# A nanobody against an M17 family peptidase domain

The target was an M17 family peptidase N-terminal domain-containing protein from Sphingomonadaceae. All structures and changes in binding were computed, with a prediction's interface score standing in for laboratory measurement.

Target sequence: MDKTPLPAAGDVAVIGEWQDFQIDVIAGDLSTTEADILVAAICGQLTNAAQLGPGIAPLDRALRGALARLRSDGIFSGRWGETLFLSAPPPPINAAGVLMLGLGPTGPDLQFHLRRALRSAADHAAGFGAAHAAFGPANLDTGSPRFNDIATARSLLRGVLDICGLRPGKLQRWSFVAPPTEFEVTADKYRMALEGLTDH

Starting nanobody, numbered sequentially rather than by antibody convention: QVQLVESGGGLVQAGGSLRLSCAASGYTFSLDAYGWYRQAPGKERELVAGIELSDGETYYADSVKGRFTISRDNAKNTVYLQMNSLKPEDTAVYYCAAFDYGPRFVDYWGQGTQVTVSS

The nanobody sat against an arginine-rich, largely helical surface. Its Ala33, Leu47, Tyr59 and Phe99 surrounded target Phe112, while Phe99, Tyr101 and Phe105 of CDR3 lay against target Arg116. Binder acids paired with target arginines: Asp32 with Arg119, Asp55 with Arg115, Glu57 with Arg158, Asp62 with Arg146, and Asp107 with Arg79 and Arg116. Each candidate carried swaps in the binder and was compared with the baseline, the best design up to that point.

1. Gly50→Val/Tyr59→Leu/Pro103→Ser. In CDR2, Tyr59 had rested on target Gln111 and Phe112, and Gly50 had grazed Phe112; Pro103 had brushed target Asp123. The candidate was far inferior by the score and could not be placed reliably. Losing a ring while adding a branched side chain may have spoiled the fit around Phe112.

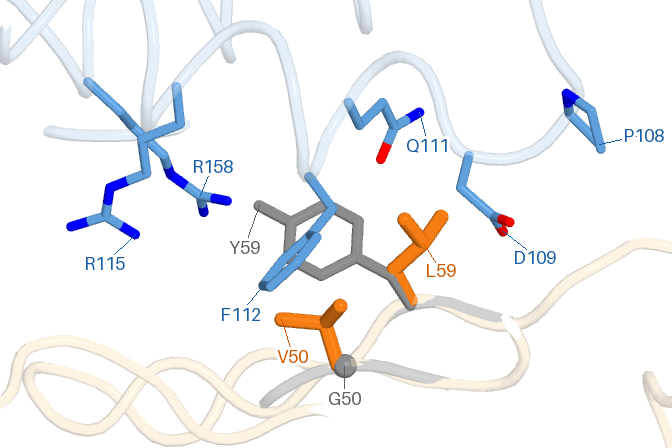
Tyr59→Leu/Gly50→Val on the baseline pose near target Gln111 and Phe112, with old side chains gray, new ones orange and target residues blue. The close-ups each come from a single predicted structure, whose polar contacts are dashed; a bond that most other predictions lack is treated as absent in the text.

2. Ser54→Tyr/Tyr59→Ser/Pro103→Gln. Ser54 and Pro103 had only skimmed target Arg115 and Asp123, respectively, whereas Tyr59 had covered Gln111 and Phe112. This candidate came out behind in the prediction, with an uncertain pose. Serine probably offered too little surface to replace the ring at 59.

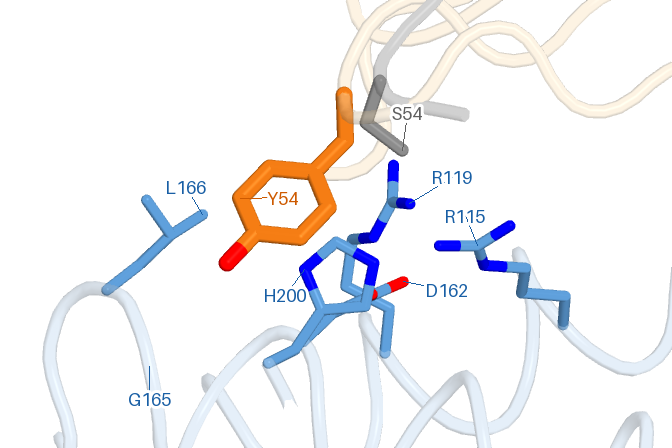
Ser54→Tyr with target Arg115, Arg119, Asp162 and Leu166.

3. Asp32→Ala/Gly50→Tyr. Asp32 of CDR1 had formed a salt bridge with target Arg119, and Gly50 had lain just within reach of Phe112. A much weaker binder was expected. No dependable pose emerged to distinguish the lost charge from possible crowding at 50.

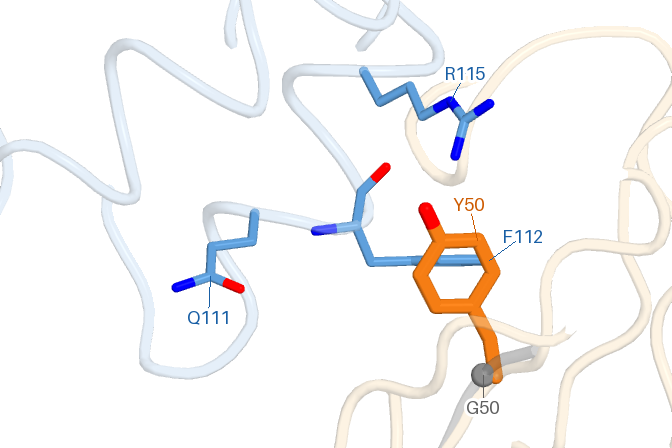
Gly50→Tyr on the baseline pose, beside target Gln111, Phe112 and Arg115.

4. Tyr101→Ala/Gly102→Ser/Asp107→Trp. Within CDR3, Tyr101 had leaned on target Arg116 and Arg119, Gly102 had grazed Asp123, and Asp107 had paired with Arg79 and Arg116. The candidate scored far below the baseline, its placement unresolved. Removing packing and charge pairing together may have loosened the loop.

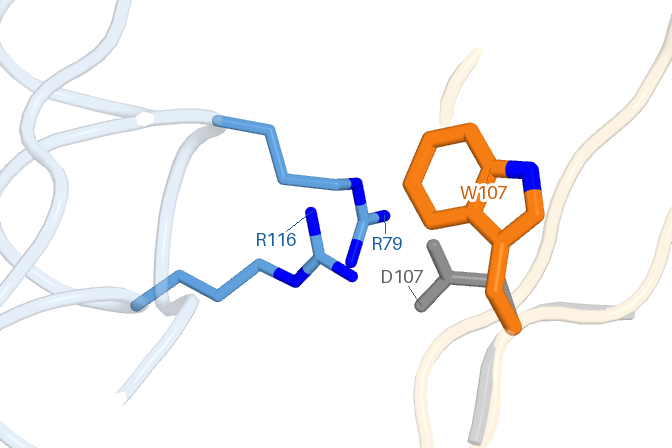
Asp107→Trp on the baseline pose, with target Arg79 and Arg116.

5. Ala33→Trp/Ser54→His/Tyr101→Gln. Ala33 had sat against target Phe112, Ser54 at the edge of Arg115, and Tyr101 along Arg116 and Arg119. The swaps were expected to reduce affinity sharply, and the pose was unreliable. Tryptophan may have been too large for a space that alanine had filled.

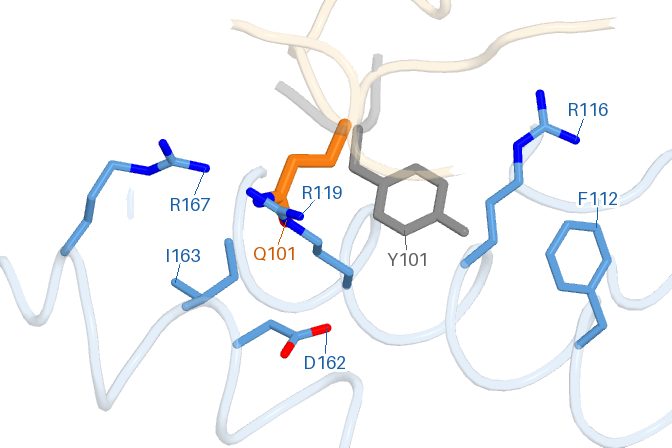
Tyr101→Gln on the baseline pose, near target Arg116 and Arg119.

6. Gly50→Pro/Tyr59→Arg. Both old residues had faced target Phe112, the tyrosine also touching Gln111. The prediction put the candidate far behind and settled on no clear pose. Proline could have distorted the binder's backbone, and arginine brought positive charge toward an already positive surface.

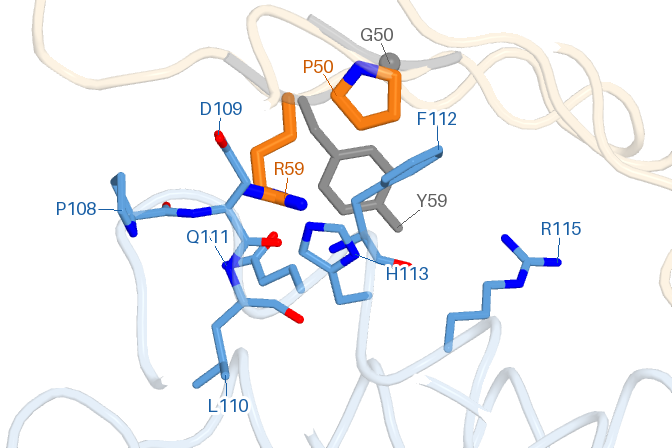
Tyr59→Arg/Gly50→Pro on the baseline pose, by target Gln111, Phe112 and Arg115.

7. Tyr34→Phe/Ser54→Gln/Asp107→Thr. Tyr34 and Ser54 had made glancing contact with target Phe112 and Arg115, respectively; Asp107 had bridged Arg79 and Arg116. By the score, the candidate was greatly inferior. The lost salt bridges were one possible cause, but no trustworthy pose supported that reading.

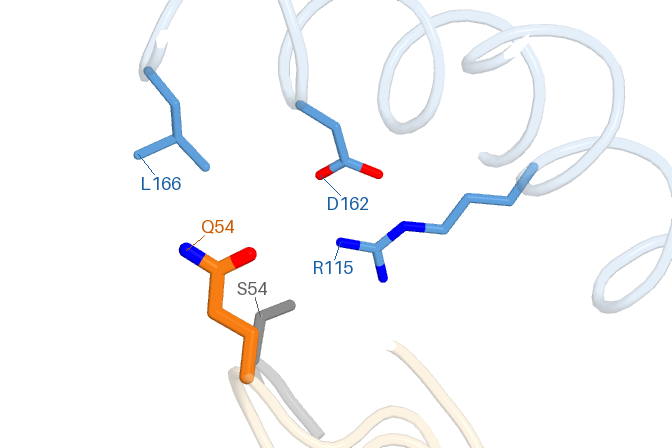
Ser54→Gln on the baseline pose, with target Arg115, Asp162 and Leu166.

8. Gly50→Ser/Ser54→Leu/Phe105→Met. Gly50 and Ser54 had lightly met target Phe112 and Arg115, while Phe105 had spanned Gly81, Arg116 and Ser120. The candidate was expected to be a weaker binder, and its position was uncertain. Even modest growth at the two small CDR2 residues may have been unwelcome.

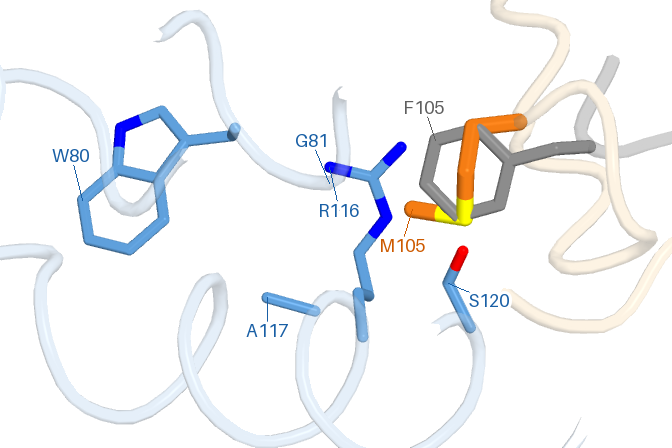
Phe105→Met among target Trp80, Gly81, Arg116 and Ser120.

9. Gly50→Trp/Glu57→Asp/Tyr101→Asp. Gly50 had bordered target Phe112, Glu57 had paired with Arg158, and Tyr101 had lain on Arg116 and Arg119. The candidate scored far below the baseline and lacked a credible pose. An extra acid near the arginines did not rescue it, perhaps because tryptophan crowded Phe112.

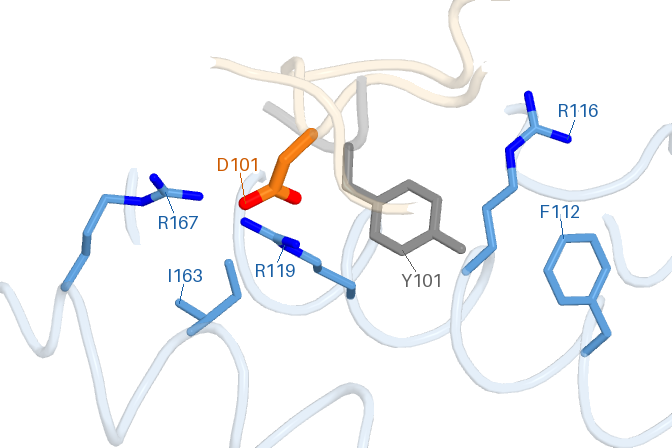
Tyr101→Asp on the baseline pose, near target Arg116 and Arg119.

10. Tyr101→Gln/Gly102→His. The tyrosine had rested on target Arg116 and Arg119, and the glycine had brushed Asp123. The candidate came out ahead in the prediction and became the baseline. Neither new residue held a steady target contact, but binder Asp32 gained packing and a salt bridge with Arg116, and Asp100 hydrogen-bonded to that arginine through the backbone. The benefit was probably indirect, arising from a resettled CDR3. Gln101 had also appeared in candidate 5, so its companions evidently mattered.

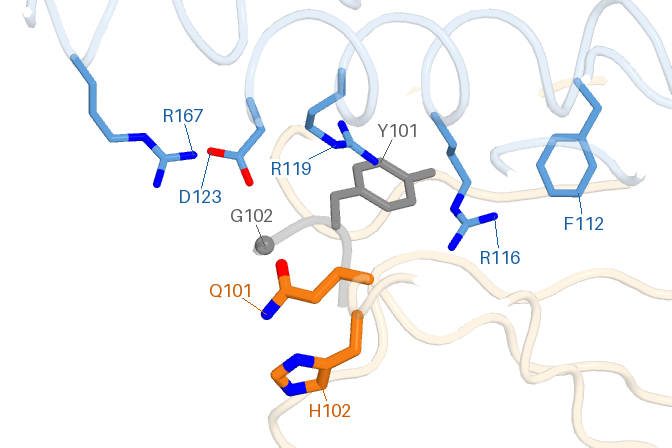
Tyr101→Gln/Gly102→His with target Arg116, Arg119 and Asp123.

11. Asp32→Ala/Arg104→Pro/Phe105→Leu. Asp32 had paired with target Arg116 and Arg119, and Arg104 had no lasting contact. Phe105 by then lay on Trp80 and Gly81, with a backbone hydrogen bond to Arg79. These swaps were expected to enhance affinity, and all were carried forward. Pro104 took up a backbone hydrogen bond to Arg79, Leu105 rested on Gly81, and Ala32 only grazed the arginines. Stiffening the loop and removing a positive charge may have outweighed the lost salt bridges. Ala32's tolerance here cast suspicion on Tyr50 in candidate 3.

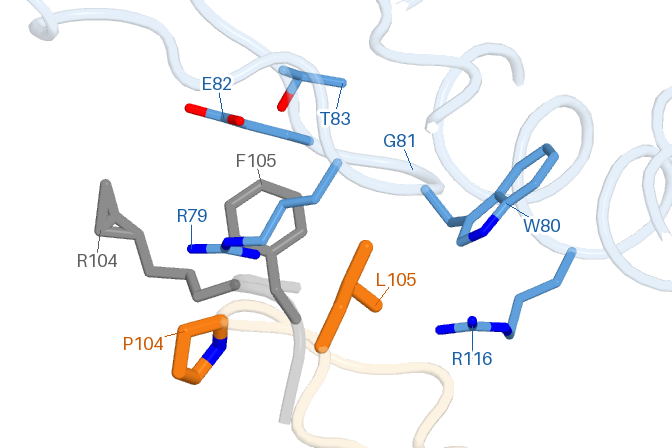
Phe105→Leu/Arg104→Pro beside target Arg79, Trp80 and Gly81.

12. Glu52→Tyr/Phe99→Asn. Glu52 had lain against target Arg115 and paired with Arg119; Phe99 had nestled among Phe112, His113 and Arg116. The candidate was inferior by the score. It adopted a different pose, with Tyr52 on target Arg119, Asp162 and Leu166, and Asn99 touching Gly165 and hydrogen-bonding to its backbone. The two old residues had probably helped fix the binder's orientation.

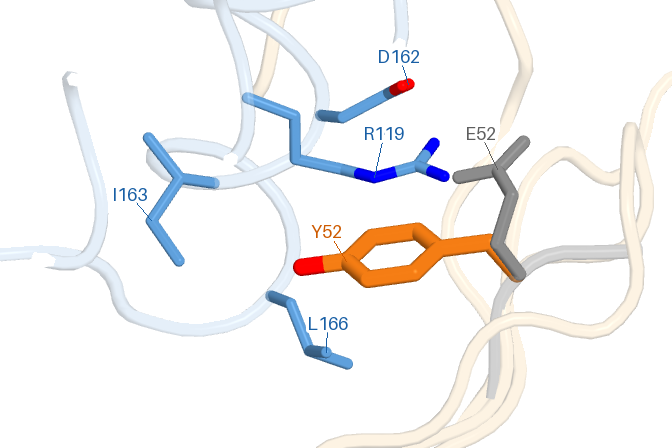
Glu52→Tyr near target Arg119, Asp162 and Leu166, with the old binder laid onto the new pose.

13. Pro103→Tyr/Asp107→Thr. Neither old residue had kept a steady target contact in this baseline. The candidate scored about level, and the baseline stood. The replacements were equally unengaged, although binder Leu105 gained contact with target Arg79 and Glu82. Thr107 was presumably tolerated because no salt bridge remained there to lose.

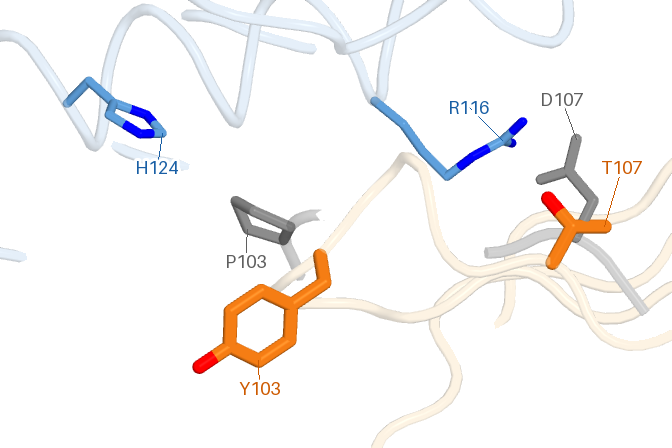
Pro103→Tyr/Asp107→Thr with target Arg116 and His124.

14. Ala32→Trp/Leu105→Trp. Ala32 had skimmed target Arg116 and Arg119, and Leu105 had sat on Gly81. The candidate was expected to be a far weaker binder. Yet Trp32 lay against Arg116, and Trp105 reached Gly81, Arg116 and Ser120. These contacts did not explain the decline, though two large rings may have crowded the same arginine.

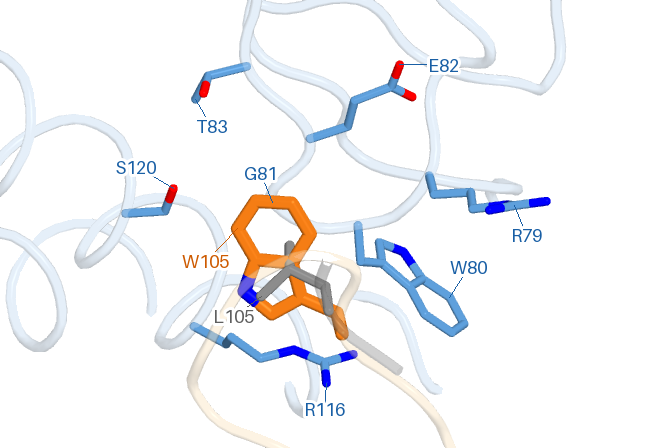
Leu105→Trp among target Gly81, Arg116 and Ser120.

15. Tyr34→His/Phe99→Gly/Asp107→Gly. Tyr34 had grazed target Phe112, Phe99 had pressed on Phe112, His113 and Arg116, and Asp107 had been unengaged. The candidate fell far behind in the prediction, with no secure pose. Deleting the ring at 99 likely hollowed out the center of the interface.

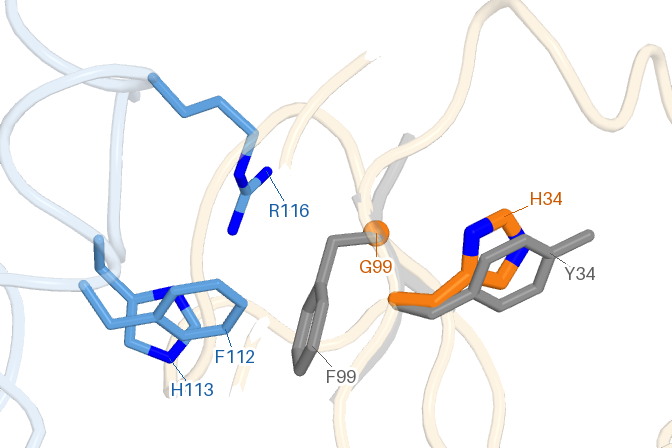
Phe99→Gly/Tyr34→His on the baseline pose, facing target Phe112, His113 and Arg116.

16. Glu52→Pro/Pro104→Leu. Glu52 had touched target Arg115 and paired with Arg119, while Pro104 had made a backbone hydrogen bond to Arg79. A steep reduction in affinity was expected, and the placement was doubtful. The swaps removed a charge partner and may have reshaped both CDR2 and CDR3.

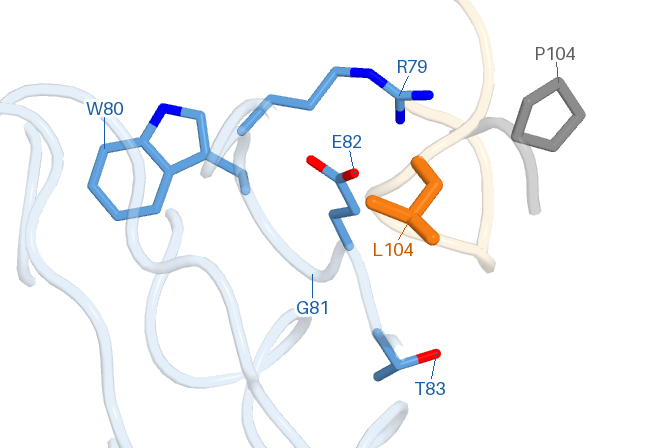
Pro104→Leu on the baseline pose, beside target Arg79, Trp80 and Gly81.

17. Glu57→Asp/Asp100→Leu/Asp107→Glu. Glu57 had lain against target Arg158 in a salt bridge, and neither aspartate had a steady contact. The candidate was superior by the score and became the baseline. Asp57 paired with both Arg115 and Arg158, Glu107 hydrogen-bonded to target Trp80, and Leu100 stayed unengaged. Binder Gln101 gained hydrogen bonds to Arg119 and the Arg116 backbone, and Leu105 reached Arg79, although Asp55 lost a bridge to Arg158. Shortening one acid and lengthening another plausibly improved the polar fit, but no swap was tested alone.

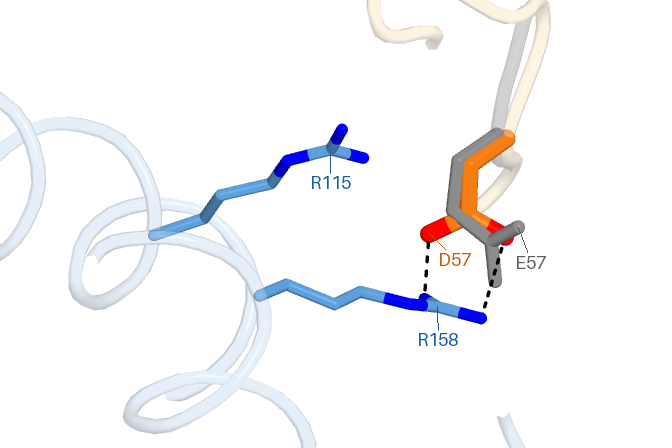
Glu57→Asp with target Arg115 and Arg158.

18. Asp55→Gln/Phe99→Gly/Gln101→Ser. Asp55 had paired with target Arg115, Phe99 had contacted Trp80, Phe112, His113 and Arg116, and Gln101 had hydrogen-bonded to Arg116 and Arg119. The candidate scored far below the baseline and could not be positioned with confidence. It probably surrendered charge pairing, central packing and hydrogen bonds at once.

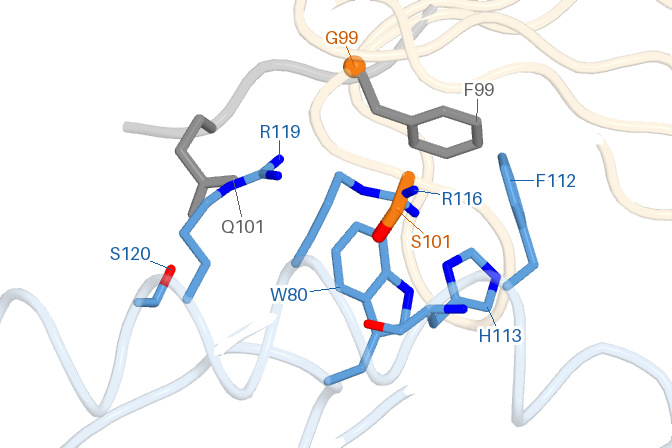
Gln101→Ser/Phe99→Gly on the baseline pose, near target Phe112, Arg116 and Arg119.

Candidate 17 was the best design overall, carrying Asp32→Ala/Glu57→Asp/Asp100→Leu/Tyr101→Gln/Gly102→His/Arg104→Pro/Phe105→Leu/Asp107→Glu. It scored far above the start, with a moderately confident predicted interface.

Final sequence: QVQLVESGGGLVQAGGSLRLSCAASGYTFSLAAYGWYRQAPGKERELVAGIELSDGDTYYADSVKGRFTISRDNAKNTVYLQMNSLKPEDTAVYYCAAFLQHPPLVEYWGQGTQVTVSS

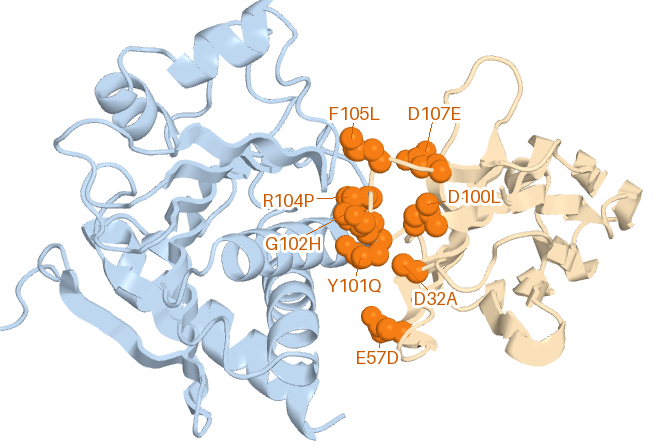
The whole final complex, with the target pale blue, the binder pale orange and side chains differing from the start as orange spheres.

The predictions favored a nonpolar cradle for target Phe112, built from binder Ala33, Leu47 and the rings of Tyr59 and Phe99, with Tyr37 hydrogen-bonding to neighboring target His113. Around it, they favored CDR2 acids at 52, 55 and 57 to meet target Arg115, Arg119 and Arg158. In CDR3, the preferred design placed a polar glutamine at 101 by Arg116 and Arg119, compact nonpolar residues at 104 and 105 against the target's Arg79–Glu82 stretch, and glutamate at 107 reaching Trp80.

The predictions disfavored candidates that enlarged binder Gly50, Ser54 or Ala33, removed the ring at 59 or 99, replaced the acid at 52 or 55, or put tryptophans at both 32 and 105. Because swaps always came in groups, these preferences are inferences from combinations rather than verdicts on single residues.